Changing a minibinder against a HIT domain protein

The target is a HIT domain-containing protein from Mucoromycotina.

Target sequence: MIDHAEFMHQLPDEYLIDVLPIAKRIASAGEFSQYNVLQNNGKLANQAVPHVHFHVIPKPNQETGLGIRWRAMETTKEDIEVKYKHIMQKL

Starting binder sequence: GEEEIRELKRELLRSEGLDDEEIEEAFEATEELSRKTGIPPENIVAAPPRIGNNLTSIVLIIV

Co-folded model of the target and the binder:
């Protein structure tokens, strides 16, 4: 609680254990039938302040809440596999 | 401290587009939210919906 981290990967795991249970409580109390739980790391990922924080964002209709879009980018099966193997090696 | 956390919340709420009056309203809503949820006030902030803003951030959770 005194340790303020900019990025989620800088936090000890014990600071994260309760996050999803708490987000669930909030969504239930707000009676959000549809919603997003969002945590951003870095400016490219739209982190507005340099401190780890989570949003619970209701999506009550198409125009309210978070608009998620995937920009299609060209990639290859080989490139994807290289990235996957790198991750598996580091785990 | 408490004042440092309050300024962090202001910065976050300003990044959501809230003005000073809206920020004070959010702090008042946060106190009630903290009481009802049992989440310490330093770990939560309510960002009420605004006219013309499609992104509503209801709660900030810093655990």
């Amino acid at each position: 609680m005194i340790d303020h981290a900019e990025f989620m990967h800088q936090l000890p795991d014990e600071y994260l254990i309760d996050v999803l249970p708490i987000a669930k409580r909030i969504a239930s109390a707000g009676e959000f039938s549809q919603y997003n739980v969002l945590q951003n790391n870095g400016k490219l990922a739209n982190q507005a302040v340099p401190h780890v924080h989570f949003h619970v964002i209701p999506k009550p209709n198409q125009e309210t809440g978070l608009g998620i879009r995937w920009r299609a980018m060209e990639t290859t099966k080989e490139d994807i596999e290289v990235k996957y193997k790198h991750i598996m090696q580091k785990l | 401290g408490e004042e440092e956390i309050r300024e962090l919340k202001r910065e976050l709420l300003r990044s959501e587009g809230l003005d000073d009056e809206e920020i004070e309203e959010a702090f008042e809503a946060t106190e009630e939210l903290s009481r009802k949820t049992g989440i310490p006030p330093e770990n939560i902030v309510a960002a009420p919906p605004r006219i013309g803003n499609n992104l509503t951030s209801i709660v900030l959770i810093i655990v």

Every structure and binding outcome described here is computed rather than measured.

The first step, N43I+I51Q+L60T, increases predicted affinity. In the binder's second strand, Leu60 rests on target His53, whereas Thr60 also reaches His55 and hydrogen bonds to it. Threonine favors strands and offers a hydroxyl, so it plausibly suits these histidines. In the binder's loops, Ile43 grazes target Ile22 and Gln51 makes no lasting contact. Binder Ile39 gains packing against target Arg25 and Ile26, while binder Ile58 loses a backbone hydrogen bond to target Val56. No single change can be credited, and all three enter the template, the design on which further changes are made.

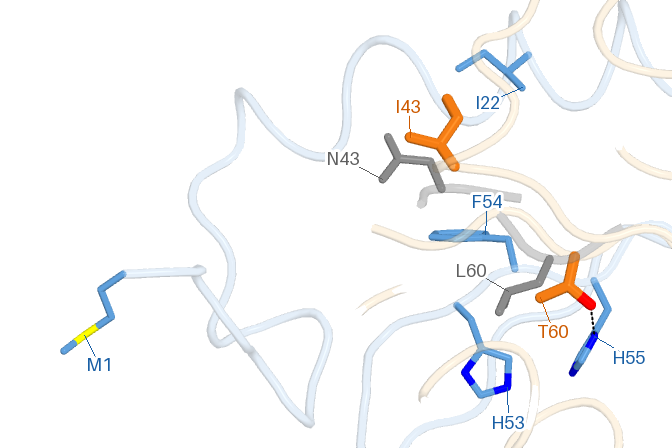
L60T and N43I near target Ile22, His53 and His55, with old side chains gray, new ones orange and target residues blue. Here and below, any dashes link polar atoms that lie close in one sampled model; the text counts only contacts that most of the models share.

I61M+V63I is inferior to the template by the score. In the second strand, binder Ile61 nestles among target Ile22, Ala23, Ile26 and Phe54. Met61 keeps the backbone hydrogen bond to Phe54 but packs only against Ile22. At the binder's tip, Ile63 retains the partners of Val63. The flexible methionine is thus the likelier culprit, though it is not tested alone.

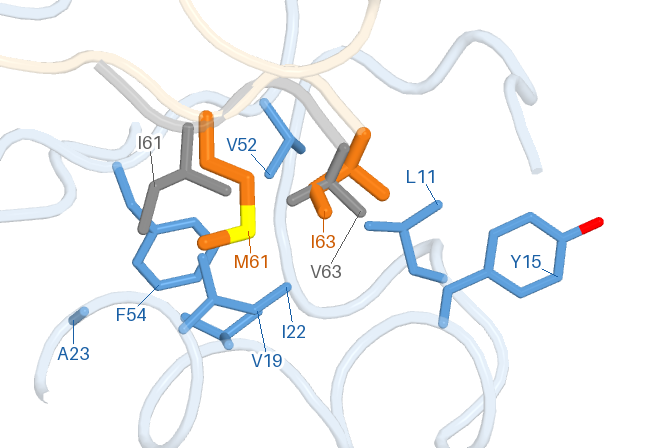
I61M and V63I among target Leu11, Tyr15, Ile22, Ala23 and Phe54.

E16L, in the first helix, is predicted to be beneficial and joins the template. Both side chains only brush target His55, so the contacts do not explain the gain. A medium-sized, uncharged residue may simply sit better at this edge of the interface.

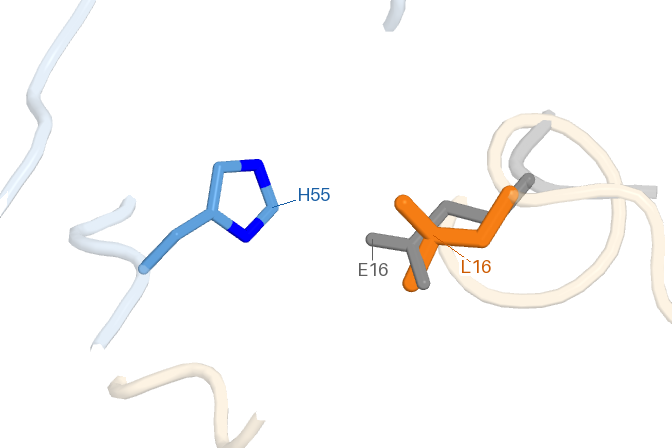
E16L beside target His55.

With E11R+A46V+I58V, predicted affinity is essentially unchanged, and the template stays. In the first helix, Arg11 only skims target Val49 and Pro50, where Glu11 lies against Val49. Binder position 46 remains out of contact, and Val58 keeps the packing of Ile58 on target His55 and Ile57.

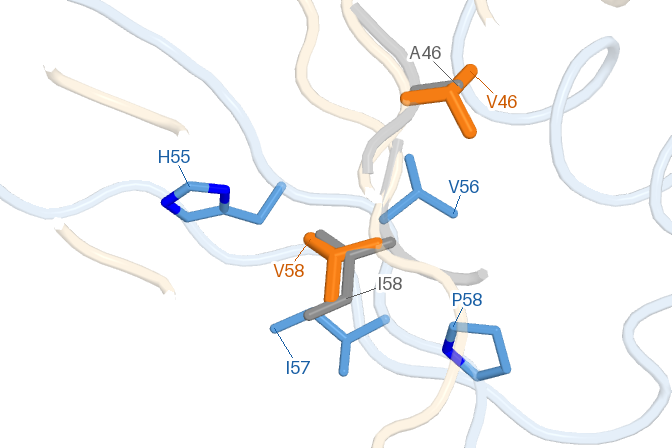
I58V and A46V, with target His55, Val56, Ile57 and Pro58.

L12I+L13A is superior by the score and becomes the new template. Both changes lie in the first helix. Ile12 covers target Val49 and His53 just as Leu12 does, and binder position 13 has no steady partner either way. The contacts leave the improvement unexplained.

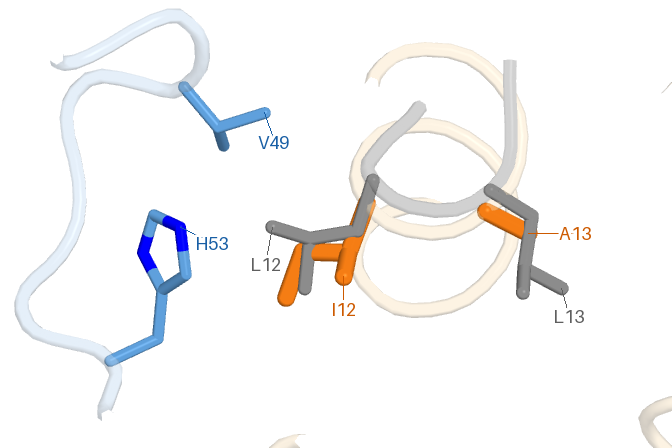
L12I and L13A, with target Val49 and His53.

The loop changes L18V+S57P are predicted to be neutral and are not kept. Binder position 18 stays clear of the target. Ser57 lightly touches target Phe32, Val56 and Pro58, and Pro57 only the latter two. Small gains elsewhere, including binder Lys36 against target Ala29, bring no evident benefit.

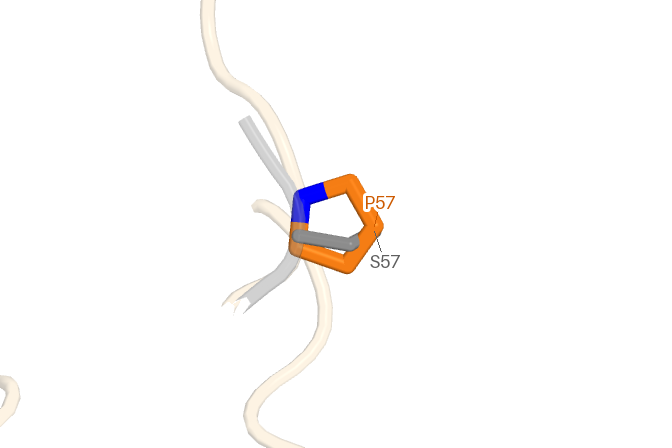
S57P, with no target residue near enough to be drawn.

T56I+S57P also ties with the template. In the loop before the second strand, Ile56 keeps the contact of Thr56 with target Pro58 but trades Thr64 for Pro60. Binder Pro57 settles against target Phe32 and Pro58. This more nonpolar loop appears to be tolerated without being rewarded.

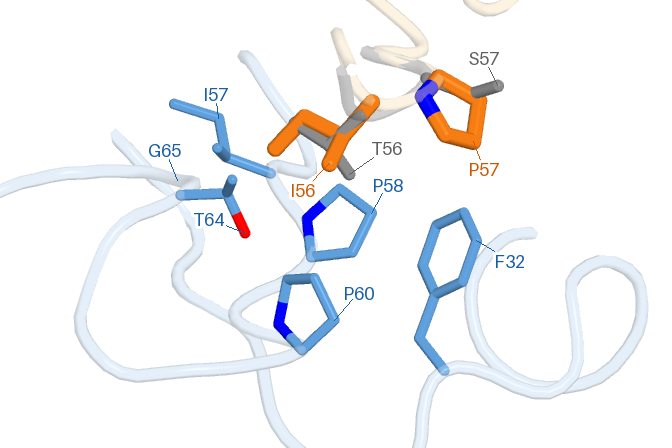
T56I and S57P near target Phe32, Pro58, Pro60 and Thr64.

Predicted affinity decreases with I23F+L55V+S57P. Binder position 23, in the second helix, does not engage the target, and loop positions 55 and 57 keep their faint contacts. Nearby, binder Thr56 loses target Thr64, and binder Ile58 loses target His55. Since the preceding steps tolerate the proline, the other changes are more suspect, perhaps through an effect on the binder's own packing.

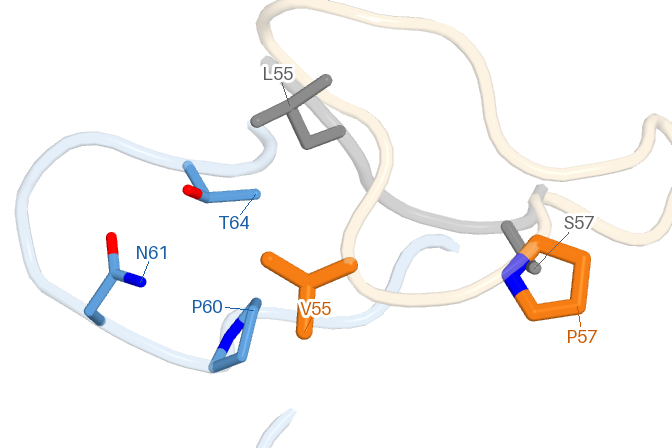
S57P and L55V near target Pro60, Asn61 and Thr64.

E32R makes no real difference to the score. This position in the second helix has no steady target contact with either charge, which probably explains the indifference. Binder Lys36 again meets target Ala29, to no apparent advantage.

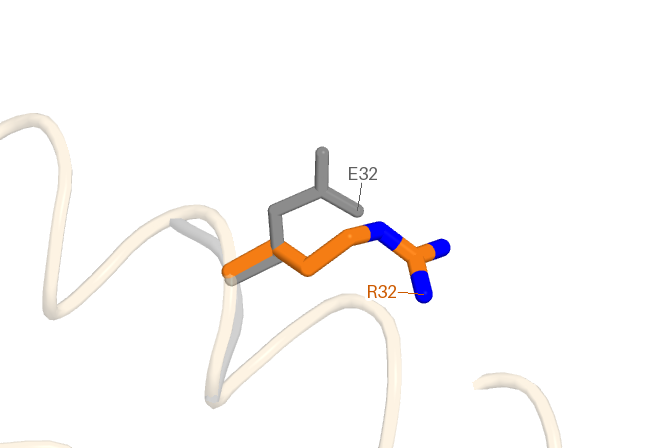
E32R, with no target residue within drawing range.

I39H is predicted to be strongly deleterious. From its loop, binder Ile39 spans Ile22, Arg25 and Ile26 on a target helix, while histidine holds only Ile22. Binder Ile43 and Ile62 also lose their packing on target Ile2. A polar ring is probably a poor match for this largely nonpolar patch.

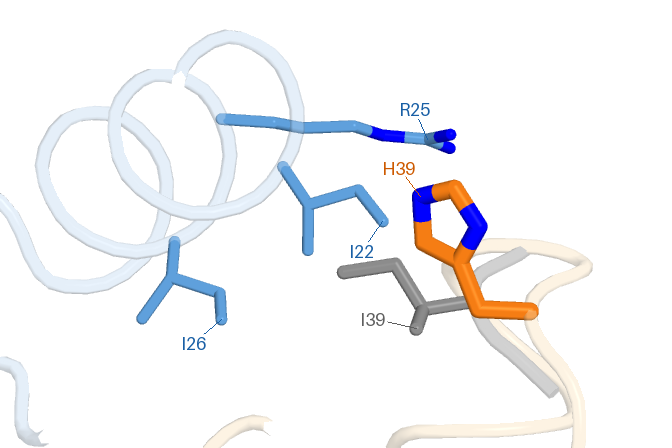
I39H facing target Ile22, Arg25 and Ile26.

On its own, S57P leaves predicted affinity about where it is. The proline leans on target Phe32, replacing the serine's glancing contacts, which suggests that this binder loop position contributes little with either residue.

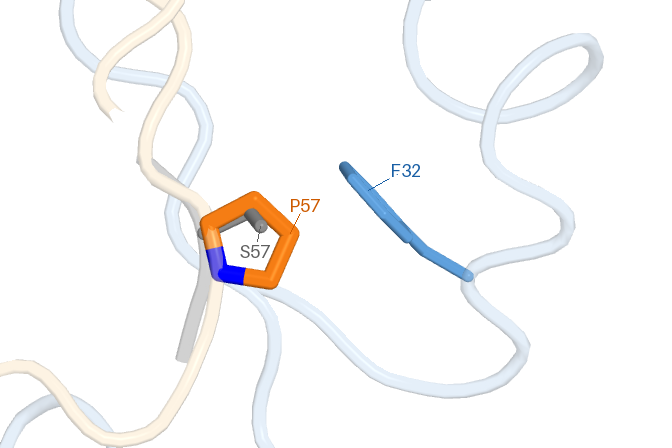
S57P next to target Phe32.

E42L+I58W lowers predicted affinity. Binder loop residue 42 gives up a marginal contact with target Ile2, and Trp58 lies on target His55 and Ile57 as Ile58 does. The contacts offer no clear cause. Tryptophan may be too bulky for a strand position that accepts valine, but the two changes are not separated.

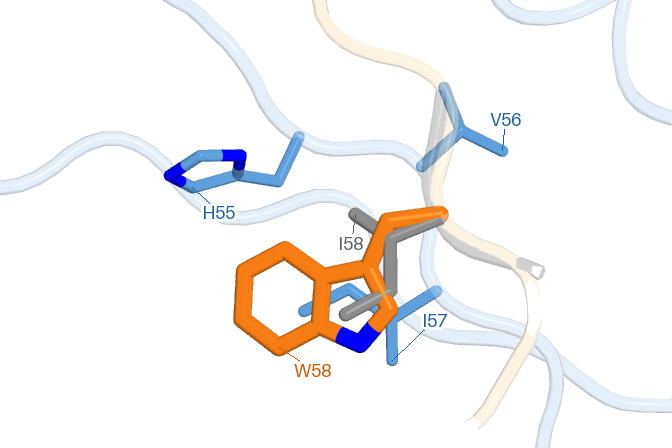
I58W against target His55, Val56 and Ile57.

S15Y+I39D+L55Y is far inferior by the score. The prediction yields no reliable binding arrangement, so new contacts cannot be read. In the template, binder Ser15 grazes target Ala48 and Val49, and binder Leu55 grazes target Thr64. Asp39 would put a charge against target Ile22 and Ile26, a likely cost given the histidine result, although either tyrosine could contribute.

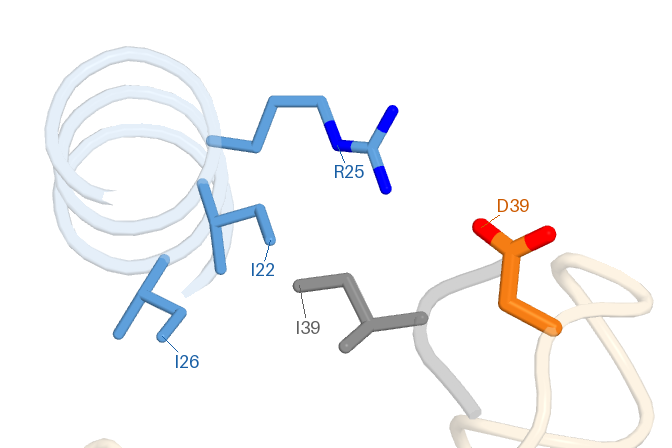
I39D laid onto the template's pose, with target Ile22, Arg25 and Ile26.

Predicted affinity falls sharply with T60F. The threonine's packing on target His53 and His55 disappears along with its hydrogen bond, and the binder shifts. Phe60 instead meets target Val19, Ile22, Ala23, Ile26 and Phe54, largely the site that Ile61 fills in the template. This suggests that the large ring pulls the strand out of register, so extra hydrophobic contact comes at the expense of the overall fit.

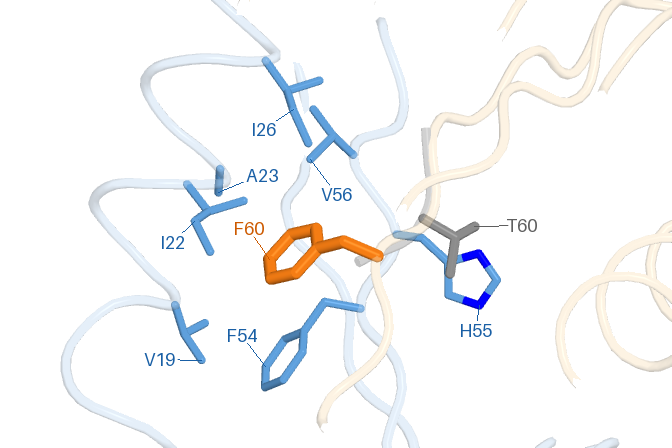
T60F with target Val19, Ile22, Ala23, Ile26, Phe54 and His55.

L16F is predicted to be deleterious. Phenylalanine presses on target His55, which leucine hardly reaches, yet the closer contact does not help. The ring may crowd a histidine that also serves binder Ile58 and Thr60.

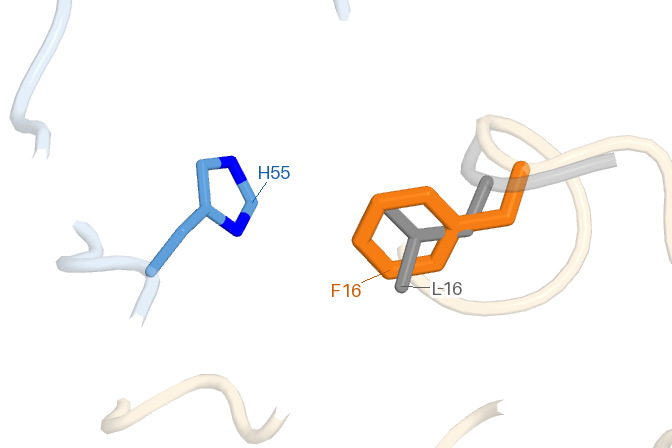
L16F beside target His55.

L8G+I12A+L33V brings a large decrease in predicted affinity. In the first helix, Gly8 gives up the packing of Leu8 on target His51, and Ala12 loses target Val49 and scarcely reaches His53. In the second helix, Val33 loses a light touch on target Ala29. Trimming these side chains probably strips useful contact, and glycine may also loosen the helix, but their shares are unknown.

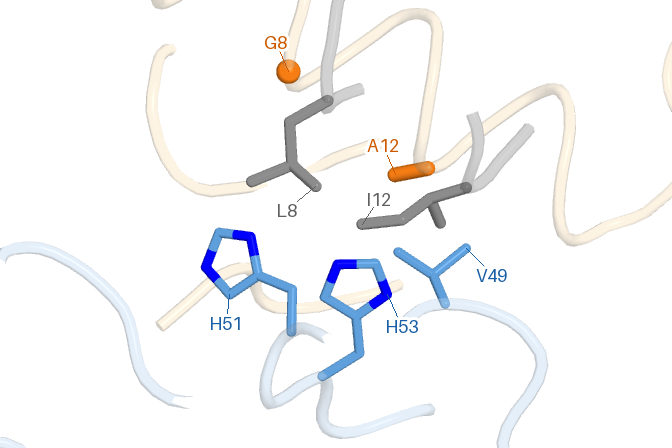
I12A and L8G opposite target Val49, His51 and His53.

Taken alone, T56I is predicted to be neutral. The isoleucine keeps the threonine's contacts with target Pro58 and Thr64 and adds Ile57, Pro60 and Gly65. A wider footprint on this mostly loop-formed surface seems to add little.

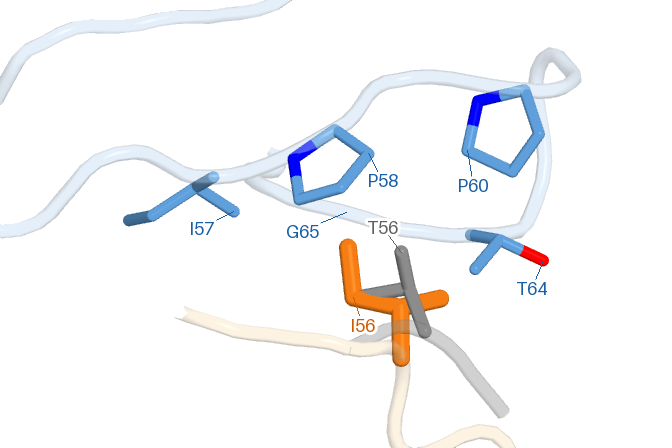
T56I among target Ile57, Pro58, Pro60, Thr64 and Gly65.

V45L+S57P scores about level with the template. Position 45, in the binder's first strand, stays out of contact, while Pro57 rests on target Pro58. Binder Thr56 moves from target Thr64 to Gly65, and binder Ile62 loses target Ile2, with no net effect apparent.

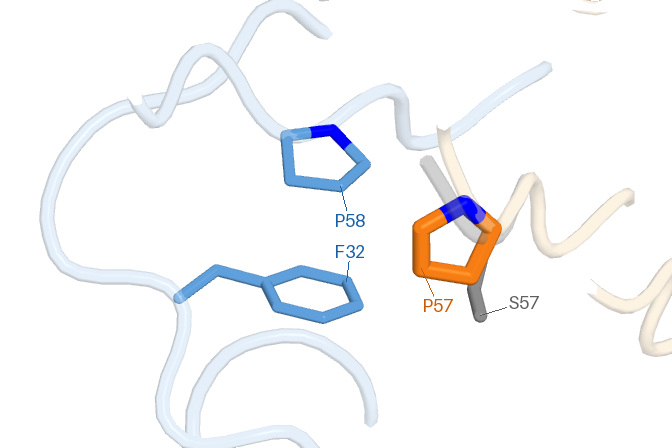
S57P near target Phe32 and Pro58.

The best design overall is therefore the template carrying L12I+L13A+E16L+N43I+I51Q+L60T. It is far superior to the start by the score, and its interface is predicted with confidence.

Final binder sequence: GEEEIRELKREIARSLGLDDEEIEEAFEATEELSRKTGIPPEIIVAAPPRQGNNLTSIVTIIV

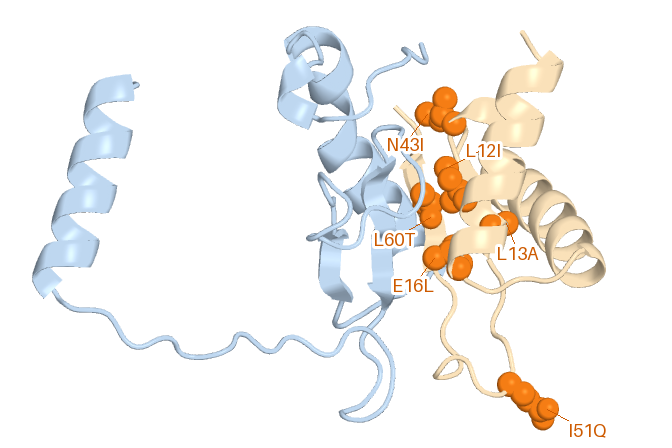
The final complex, with the target pale blue, the binder pale orange and side chains that differ from the start as orange spheres.

The predictions favor a binder whose C-terminal strand pairs with the target, through backbone hydrogen bonds from Val59, Ile61 and Val63 to target Val56, Phe54 and Val52. Branched nonpolar side chains suit one face, with binder Ile61 against target Ile22, Ala23, Ile26 and Phe54, and binder Val63 near target Leu11 and Tyr15. On the other face, a small hydrogen-bonding threonine at position 60 suits target His53 and His55, with isoleucine or valine at 58.

Around that strand, the predictions favor isoleucine at binder position 39 against the target helix, substantial aliphatic side chains at 8 and 12 over target Val49, His51 and His53, and leucine at 16. They argue against polar or charged residues at 39 and phenylalanine at 16 or 60. Less certainly, they also disfavor tryptophan at 58, methionine at 61 and shrinking 8 and 12. Binder positions 32, 56 and 57 accept the changes tried without predicted gain.